The target was a DUF4362 domain-containing protein from Exiguobacterium, although the sequence used may represent only one of its domains. Its binding site spanned several strands and their neighboring loops, mixing nonpolar, polar and charged side chains.

Target sequence: MRKRIYLLFGVGILMLAGCASNDYPSEEAIKNGDIVTTPERANVDQFETFLQRVEANKKDTIRITNYTTEGDAILEDITYDGKQFVYSLDSSRDEYCSQADDREKEVCRNMQKKAENEGYVFTLTDCQEGQDHIVFTARPGELSDR

The starting design was a 65-residue minibinder: QKYHYRLLPPGFDYPEADELTRKLREVLEKDPDKFEEESERLREEFKKENGYKLPPHQLFRRVPR

Computed backbone of the complex, before any changes:
């Protein structure tokens, strides 16, 4: 007579890692340190940290991730290399997981901060293809405006 | 047309903008070639009606084709 109790404490945690069926949920983006502004705002203080590093001529990279009305993630990467900005947009998550680096990168030489609606709009300007890119809209009181 | 447009929800801070997003969707369905021109006109109408300006960045992304 033999009775075995098999107790598995290692119940597998199913983690969506990397390229799982074109999904990049906002909880994962937030955990990765992405700035998320739509539909919820998270990690927005990282934008001010980025601005401080730019002012100090220090290299830095941020990702701003937003979600369409259909729930699709749009990823925008901005790198400051110590002299200028490199911008890219990836909206093909569900077809090209890991293909974000295949997106054409665009150099922009400046970033403008403009007051609007008691907050601020930040735009990459002097861009290689001639098109400015609005990249972040700060709500009133989100950034140090004094 | 060089871009495909993806609409973003306006978020909880802009409840008045739900109607603007609906109008933008109608433009995409009816005549996407006019989206840039119509979006600018609709954003100006929104500003007149509501007293503040929503930048295109709050409403949509231009996605290369």
């Amino acid at each position: 007579m033999r009775k075995r109790i098999y107790l598995l404490f290692g119940v597998g945690i199913l983690m969506l890692a990397g390229c799982a069926s074109n999904d990049y949920p906002s909880e994962e983006a937030i955990k990765n340190g992405d700035i998320v502004t739509t539909p919820e705002r998270a990690n927005v203080d990282q934008f001010e940290t980025f601005l401080q590093r730019v002012e100090a001529n220090k290299k830095d990279t941020i990702r701003i991730t937003n979600y369409t009305t259909e729930g699709d993630a749009i990823l925008e990467d901005i790198t400051y290399d110590g002299k200028q900005f490199v911008y890219s947009l990836d909206s093909s998550r569900d077809e090209y997981c890991s293909q974000a680096d295949d997106r054409e990168k665009e150099v922009c030489r400046n970033m403008q901060k403009k007051a609007e609606n008691e907050g601020y709009v930040f735009t990459l300007t002097d861009c290689q293809e001639g098109q400015d890119h609005i990249v972040f809209t700060a709500r009133p009181g989100e950034l140090s405006d004094r | 047309q060089k871009y495909h447009y993806r609409l973003l929800p306006p978020g909880f801070d802009y409840p008045e903008a739900d109607e603007l997003t609906r109008k933008l969707r109608e433009v995409l369905e009816k005549d996407p070639d006019k989206f840039e021109e119509e979006s600018e006109r609709l954003r100006e109408e929104f500003k007149k009606e509501n007293g503040y300006k929503l930048p295109p960045h709050q409403l949509f992304r231009r996605v290369p084709r």

Both target and binder were modeled, so every complex and binding outcome here was a prediction rather than a measurement. Each step altered the working design, the best obtained up to that point, and was compared with it.

## Binder Tyr52

With glutamate in place of Tyr52, predicted affinity was far lower. The variant could not be placed reliably on the target. This loop tyrosine had only grazed target Asn117, so its contacts did not explain the loss; the ring may have supported the binder's own fold.

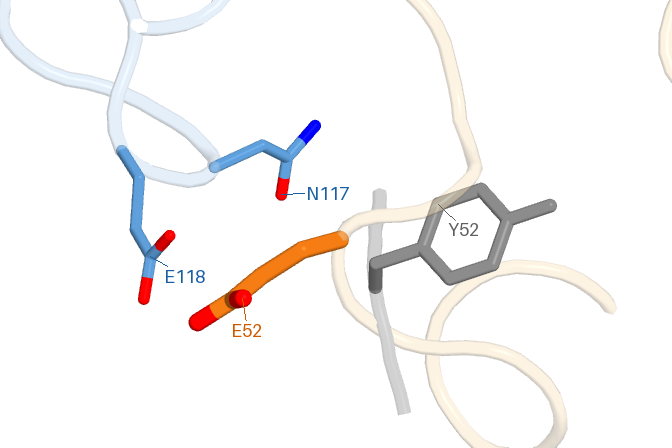
Glutamate (orange) in place of Tyr52 (gray), overlaid on the earlier pose, with target Asn117 and Glu118 (blue). In every panel, a dashed line is a polar contact in that particular model; only those that persist from model to model count as bonds in the text.

## Binder Leu7

Valine in place of Leu7 was predicted to impair binding severely, and no dependable complex emerged. Leu7, in the first strand, had made a backbone-to-backbone hydrogen bond with target Thr69. Valine can form that bond too, which suggested that leucine's side chain mattered indirectly, perhaps by positioning the strand.

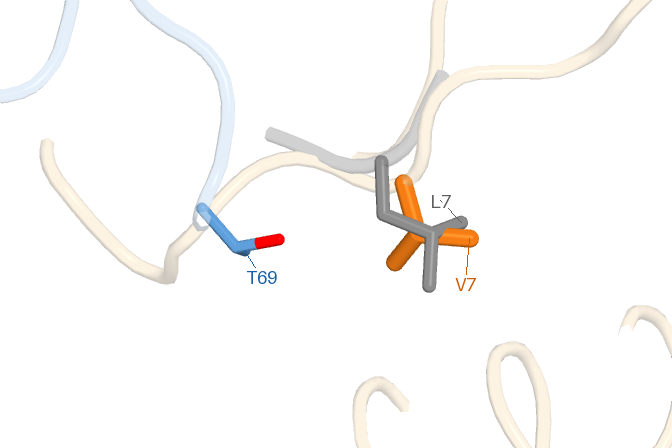
Valine in place of Leu7, overlaid on the earlier pose, with target Thr69.

## Binder Pro64

Valine in place of Pro64 left the ranking essentially unchanged. At this second-strand position, a glancing contact with target Leu89 gave way to an equally marginal one with Asp102. The working design kept proline.

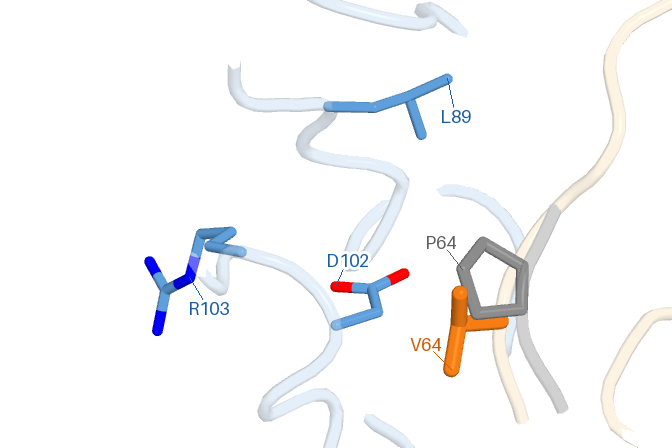
Valine in place of Pro64, with target Leu89, Asp102 and Arg103.

## Binder Arg6

Glutamine in place of Arg6 made binding much less likely, by the model, and left the pose uncertain. From the first strand, arginine had lain against target Thr68 and Ile74, hydrogen-bonded to Thr68 and formed salt bridges with Glu70 and Asp72. Shorter and neutral, glutamine was presumably a poor match for this acidic patch.

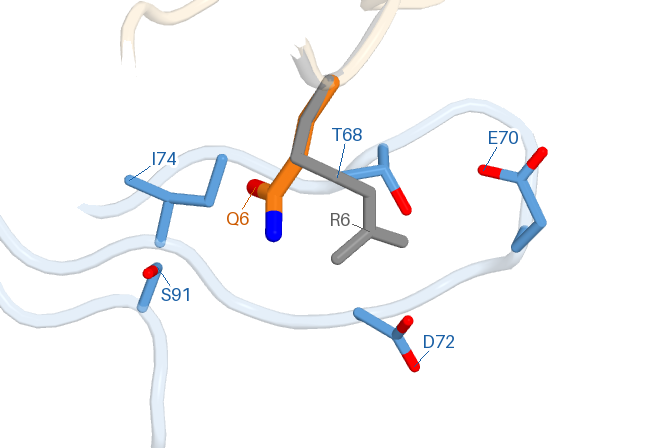
Glutamine in place of Arg6, overlaid on the earlier pose, with target Thr68, Glu70, Asp72 and Ile74.

## Binder Asp18 and Arg61

Lysine in place of Asp18, together with methionine in place of Arg61, raised predicted affinity. Position 18, in the first helix, had no consistent target contact before or after. In the second strand, methionine gave up arginine's salt bridge to target Glu76 but still lay against Ile74 and Glu76, and added Asn66.

Elsewhere, binder Leu8 met target Thr38 and binder Pro55 met Thr137, while binder Arg6, His57 and Val63 lost links to target Thr68, Val135 and Ser91, respectively. Neither substitution could be credited alone, and both entered the working design.

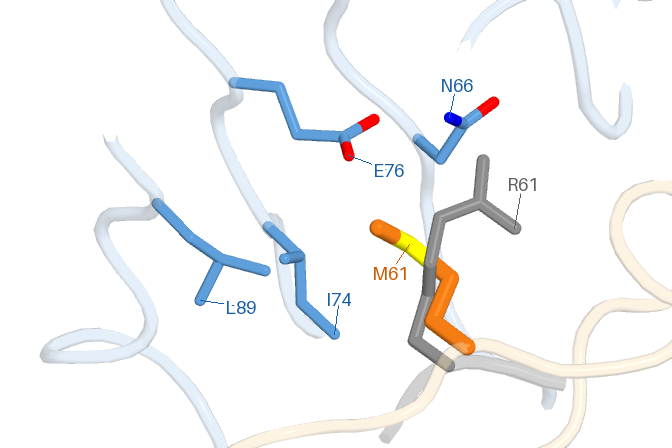
Methionine in place of Arg61, with target Asn66, Ile74, Glu76 and Leu89.

## Binder Leu7 and Asp13

A variant with proline in place of Leu7 and arginine in place of Asp13 ranked far worse. Its position on the target was unresolved. Proline lacks the backbone amide hydrogen, which could have disrupted pairing with target Thr69, while arginine put a like charge where the loop aspartate had formed a salt bridge with target Arg139. Either might have been responsible.

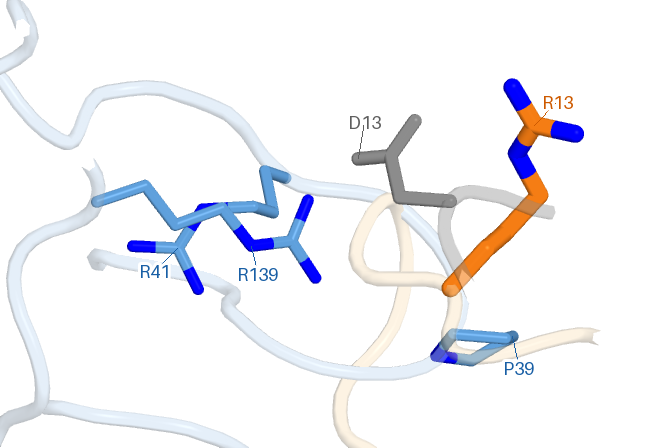
Arginine in place of Asp13, overlaid on the earlier pose, with target Pro39, Arg41 and Arg139.

## Binder His57

Asparagine in place of His57 was predicted to stabilize the complex. The loop histidine had rested on target Ile134 and Val135 and hydrogen-bonded to the Ile134 backbone. Asparagine still touched Ile134 but bonded to Thr137 instead, and binder Leu8 left target Thr38. A compact amide apparently suited the threonine hydroxyl, and the substitution was carried forward.

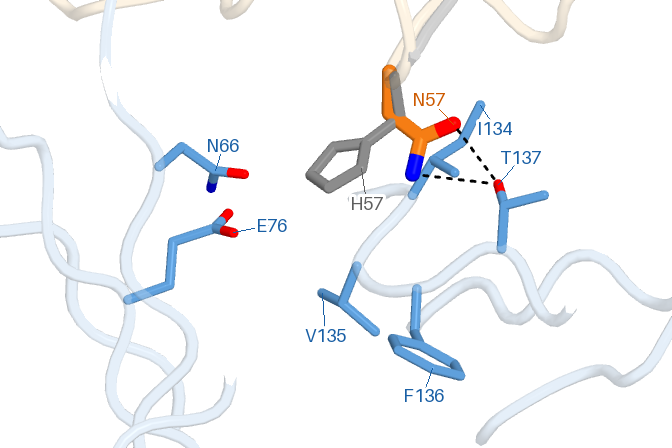
Asparagine in place of His57, with target Ile134, Val135, Phe136 and Thr137.

## Binder Arg6

Predicted affinity was lower with lysine in place of Arg6. By now, arginine formed salt bridges with target Glu70, Asp72 and Asp94. Lysine retained only the one to Asp94 and lost contact with Tyr96, though it still lay against Thr68 and Ile74. Charge alone seemed insufficient, probably because arginine's broad guanidinium group can engage several carboxylates at once.

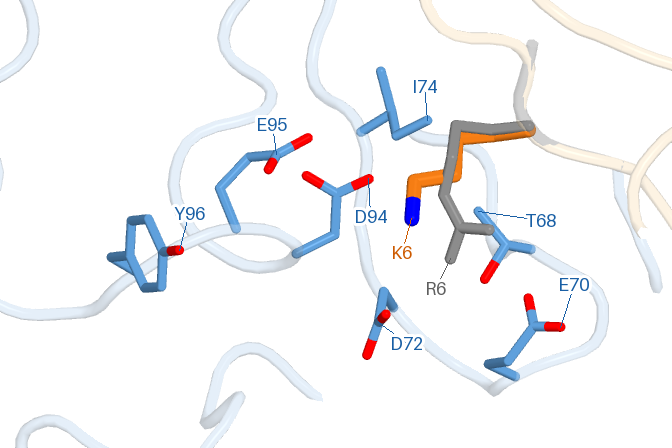
Lysine in place of Arg6, with target Glu70, Asp72, Asp94 and Tyr96.

## Binder Leu7 and Met61

Glutamate in place of Leu7, combined with glutamine in place of Met61, was predicted to destabilize the complex greatly. No reliable pose remained to show the fate of the contacts from position 7 to target Thr69, or from position 61 to Ile74 and Glu76. The earlier valine result cast suspicion on the loss of leucine, but the two effects could not be separated.

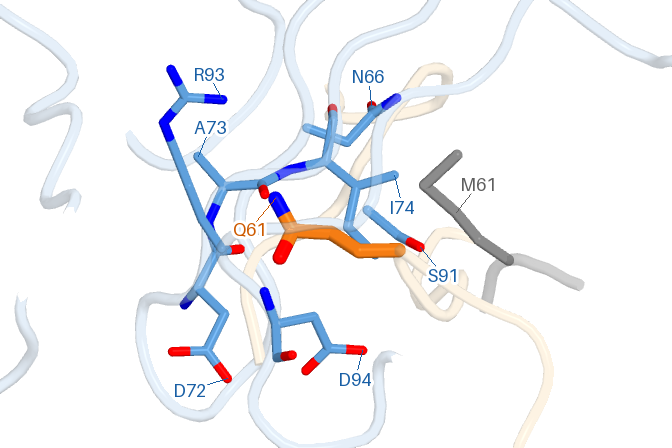
Glutamine in place of Met61, overlaid on the earlier pose, with target Asn66, Asp72 and Ile74.

## Binder Pro9

Alanine in place of Pro9 was predicted to improve binding. The loop proline had leaned on target Thr68 and Thr69, whereas alanine touched Pro39 and formed a backbone-to-backbone hydrogen bond with Tyr67. Removing the proline ring freed an amide hydrogen, plausibly allowing this bond.

Binder Phe12 also gained a backbone bond with target Pro39. These gains apparently outweighed the loss of binder Arg6's salt bridge to target Asp72 and of packing by binder Asp13 and Pro55 on target Arg139 and Val121, respectively. Alanine joined the working design.

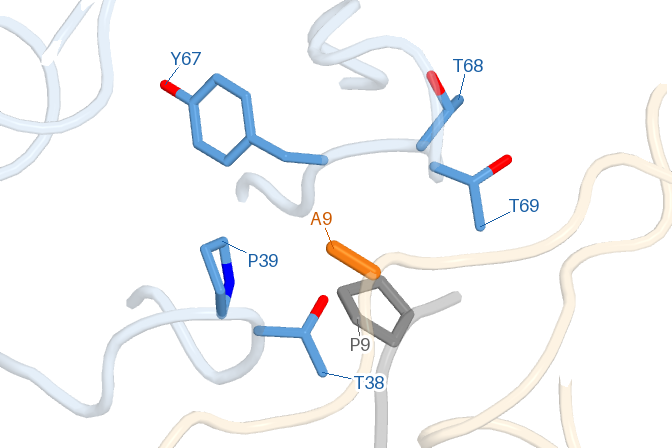
Alanine in place of Pro9, with target Pro39, Tyr67, Thr68 and Thr69.

## Binder Met61

Restoring arginine in place of Met61 made little difference to predicted affinity. Both side chains lay against target Ile74 and Glu76, and the recovered salt bridge to Glu76 brought no evident advantage. Methionine stayed, although this result cautioned against crediting it with the earlier paired gain.

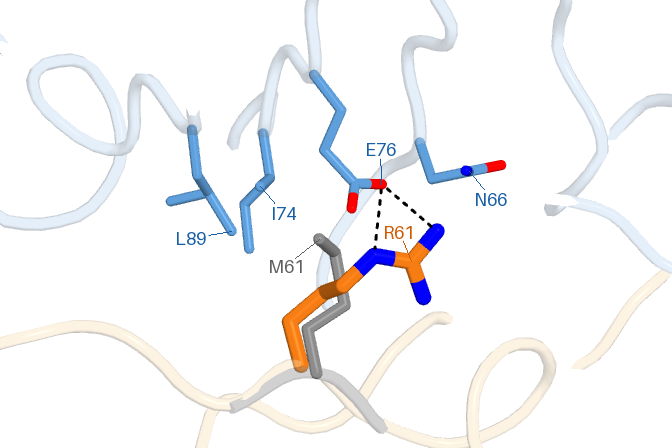
Arginine in place of Met61, with target Asn66, Ile74, Glu76 and Leu89.

## Binder Asp33

With glutamate in place of Asp33, the design ranked about the same. Neither loop residue made lasting contact with the target, and the charge was conserved. Aspartate was retained.

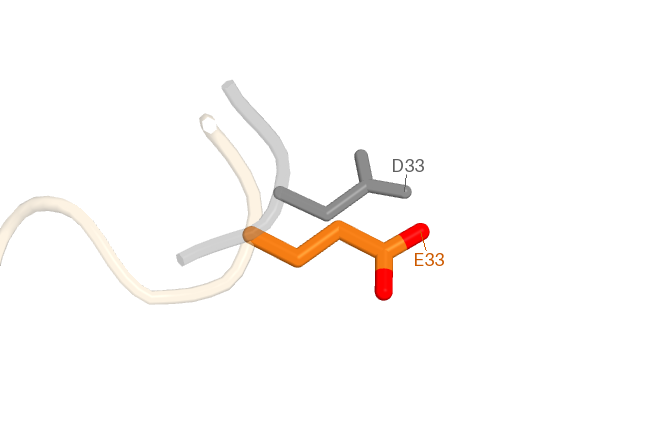
Glutamate in place of Asp33, with no target residue near enough to draw.

## Binder Gly11 and Pro55

Aspartate in place of Gly11 and glutamine in place of Pro55 together left binding about as likely, by the model. Both positions lay in loops. Glycine had merely brushed target Pro39, while aspartate formed a salt bridge with Arg139; glutamine exchanged proline's contact with target Thr137 for Val121. Binder Asp13 and Gln58 gained packing on target Arg139 and Thr137, respectively. The added contacts yielded no net benefit, and neither substitution was kept.

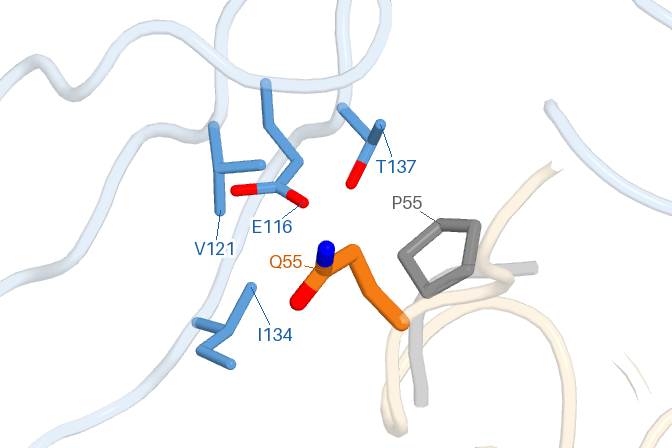
Glutamine in place of Pro55, with target Glu116, Val121, Ile134 and Thr137.

## Binder Phe12

Predicted affinity held steady with lysine in place of Phe12. Lysine preserved the loop's backbone bond with target Pro39 and its packing on Pro39 and Glu40, adding a salt bridge to Glu40. Binder Asp13 also settled against target Arg139. The shared contacts seemed to matter more than ring or charge, and phenylalanine remained.

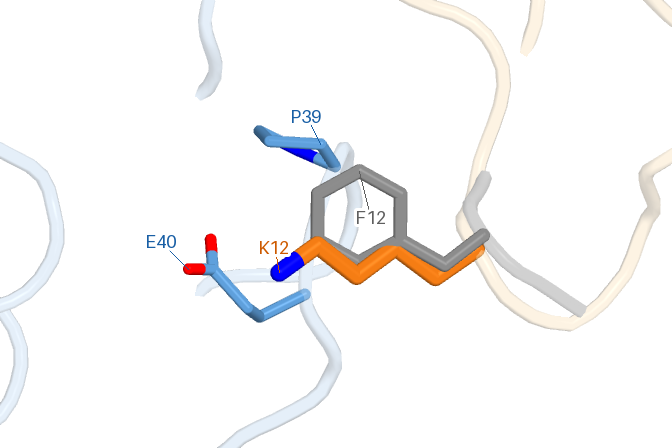
Lysine in place of Phe12, with target Pro39 and Glu40.

## Binder Leu7

Arginine in place of Leu7 ranked far worse. It kept the backbone bond with target Thr69 and even packed against that residue. However, binder Leu8 lost target Asn66, and binder Phe12 lost both its bond and its packing with Pro39. New contacts from binder Pro56, Asn57 and Arg62 did not compensate. Leucine may therefore have helped hold the following loop in position.

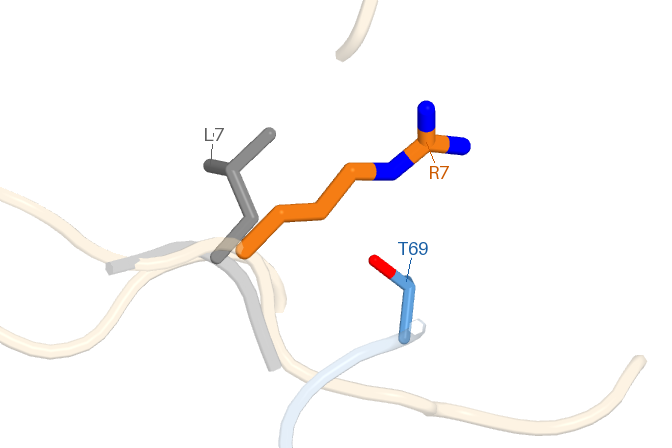
Arginine in place of Leu7, with target Thr69.

## Binder Leu7 and Met61

Lysine in place of Leu7, alongside arginine in place of Met61, lowered predicted affinity sharply. The model found no convincing arrangement, leaving the former contacts with target Thr69, Ile74 and Glu76 in doubt. Because arginine at position 61 had been neutral alone, the loss of leucine was the likelier cause.

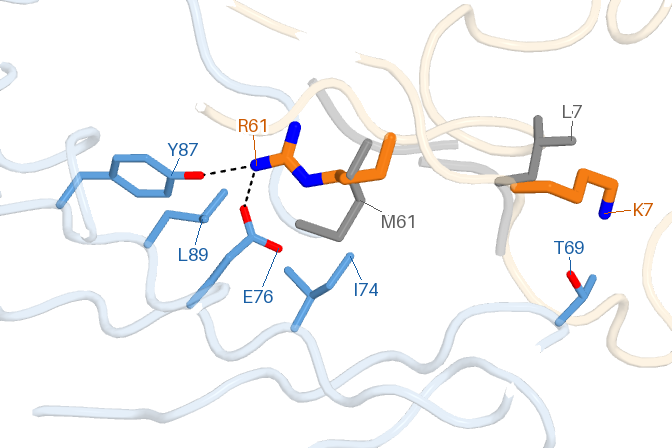
Lysine in place of Leu7 and arginine in place of Met61, overlaid on the earlier pose, with target Thr69, Ile74 and Glu76.

## Binder Pro64

Serine in place of Pro64 was predicted to impair binding. In this working design, proline's backbone hydrogen-bonded to target Ser98, whereas serine made no persistent contact. Since valine had been tolerated in an earlier background, a conformationally restricted, nonpolar residue may have steadied this end of the binder better than flexible serine.

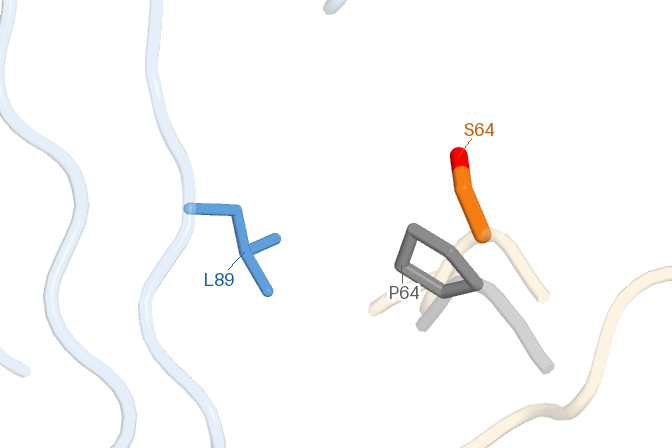
Serine in place of Pro64, with target Leu89.

## Binder Asn57

Tyrosine in place of Asn57 made binding less likely, by the model. Tyrosine still touched target Ile134 but lost the hydrogen bond to Thr137, and binder Pro56 came away from Ile134. Like histidine, it appeared less able than asparagine to present a polar group to the threonine.

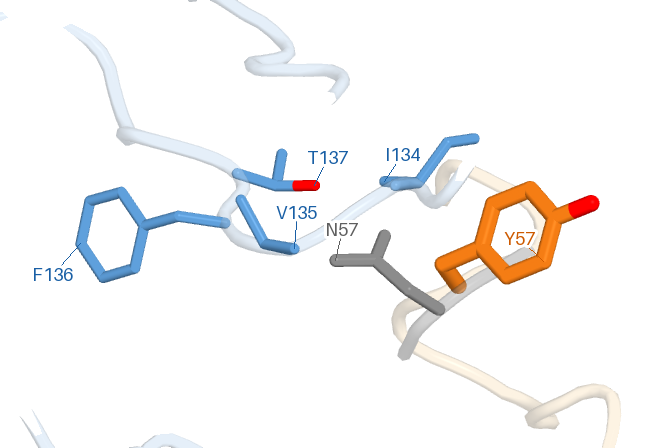
Tyrosine in place of Asn57, with target Ile134, Val135, Phe136 and Thr137.

## What the predictions favored

The best design carried alanine in place of Pro9, lysine in place of Asp18, asparagine in place of His57 and methionine in place of Arg61. It ranked far better than the starting design, and its interface was predicted with confidence.

Final sequence: QKYHYRLLAPGFDYPEAKELTRKLREVLEKDPDKFEEESERLREEFKKENGYKLPPNQLFMRVPR

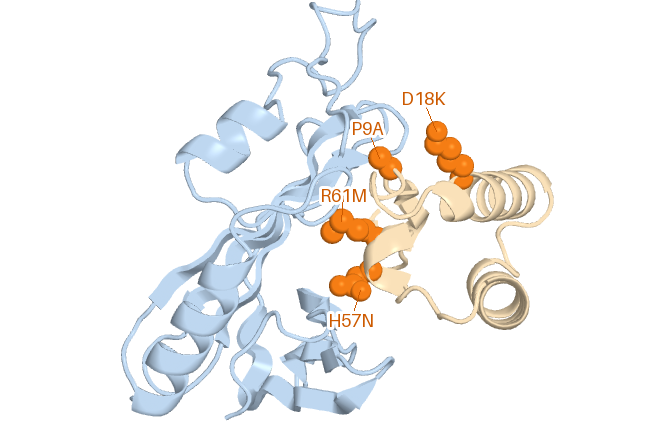
The final complex, with the target pale blue, the binder pale orange and the substituted side chains as orange spheres.

The predictions favored a binder whose first strand and following loop paired with the target backbone, joining binder positions 7, 9 and 12 to target Thr69, Tyr67 and Pro39. Position 7 called for leucine, and position 9 for alanine with its free amide, while position 12 accepted phenylalanine or lysine. Arginine at position 6 best matched the acidic patch around target Glu70 and Asp94. Binder Asp13 and Arg25 supplied further salt bridges, to target Arg139 and Glu70, though neither was tested alone.

Elsewhere, the models favored a small amide at position 57 beside target Ile134 and Thr137, a long side chain at position 61 across target Ile74, and proline at position 64 near target Ser98. They argued against replacing binder Arg6 or Leu7, and against glutamate at position 52, a ring at 57 or serine at 64. Extra salt bridges from positions 11, 12 and 61 brought no predicted gain.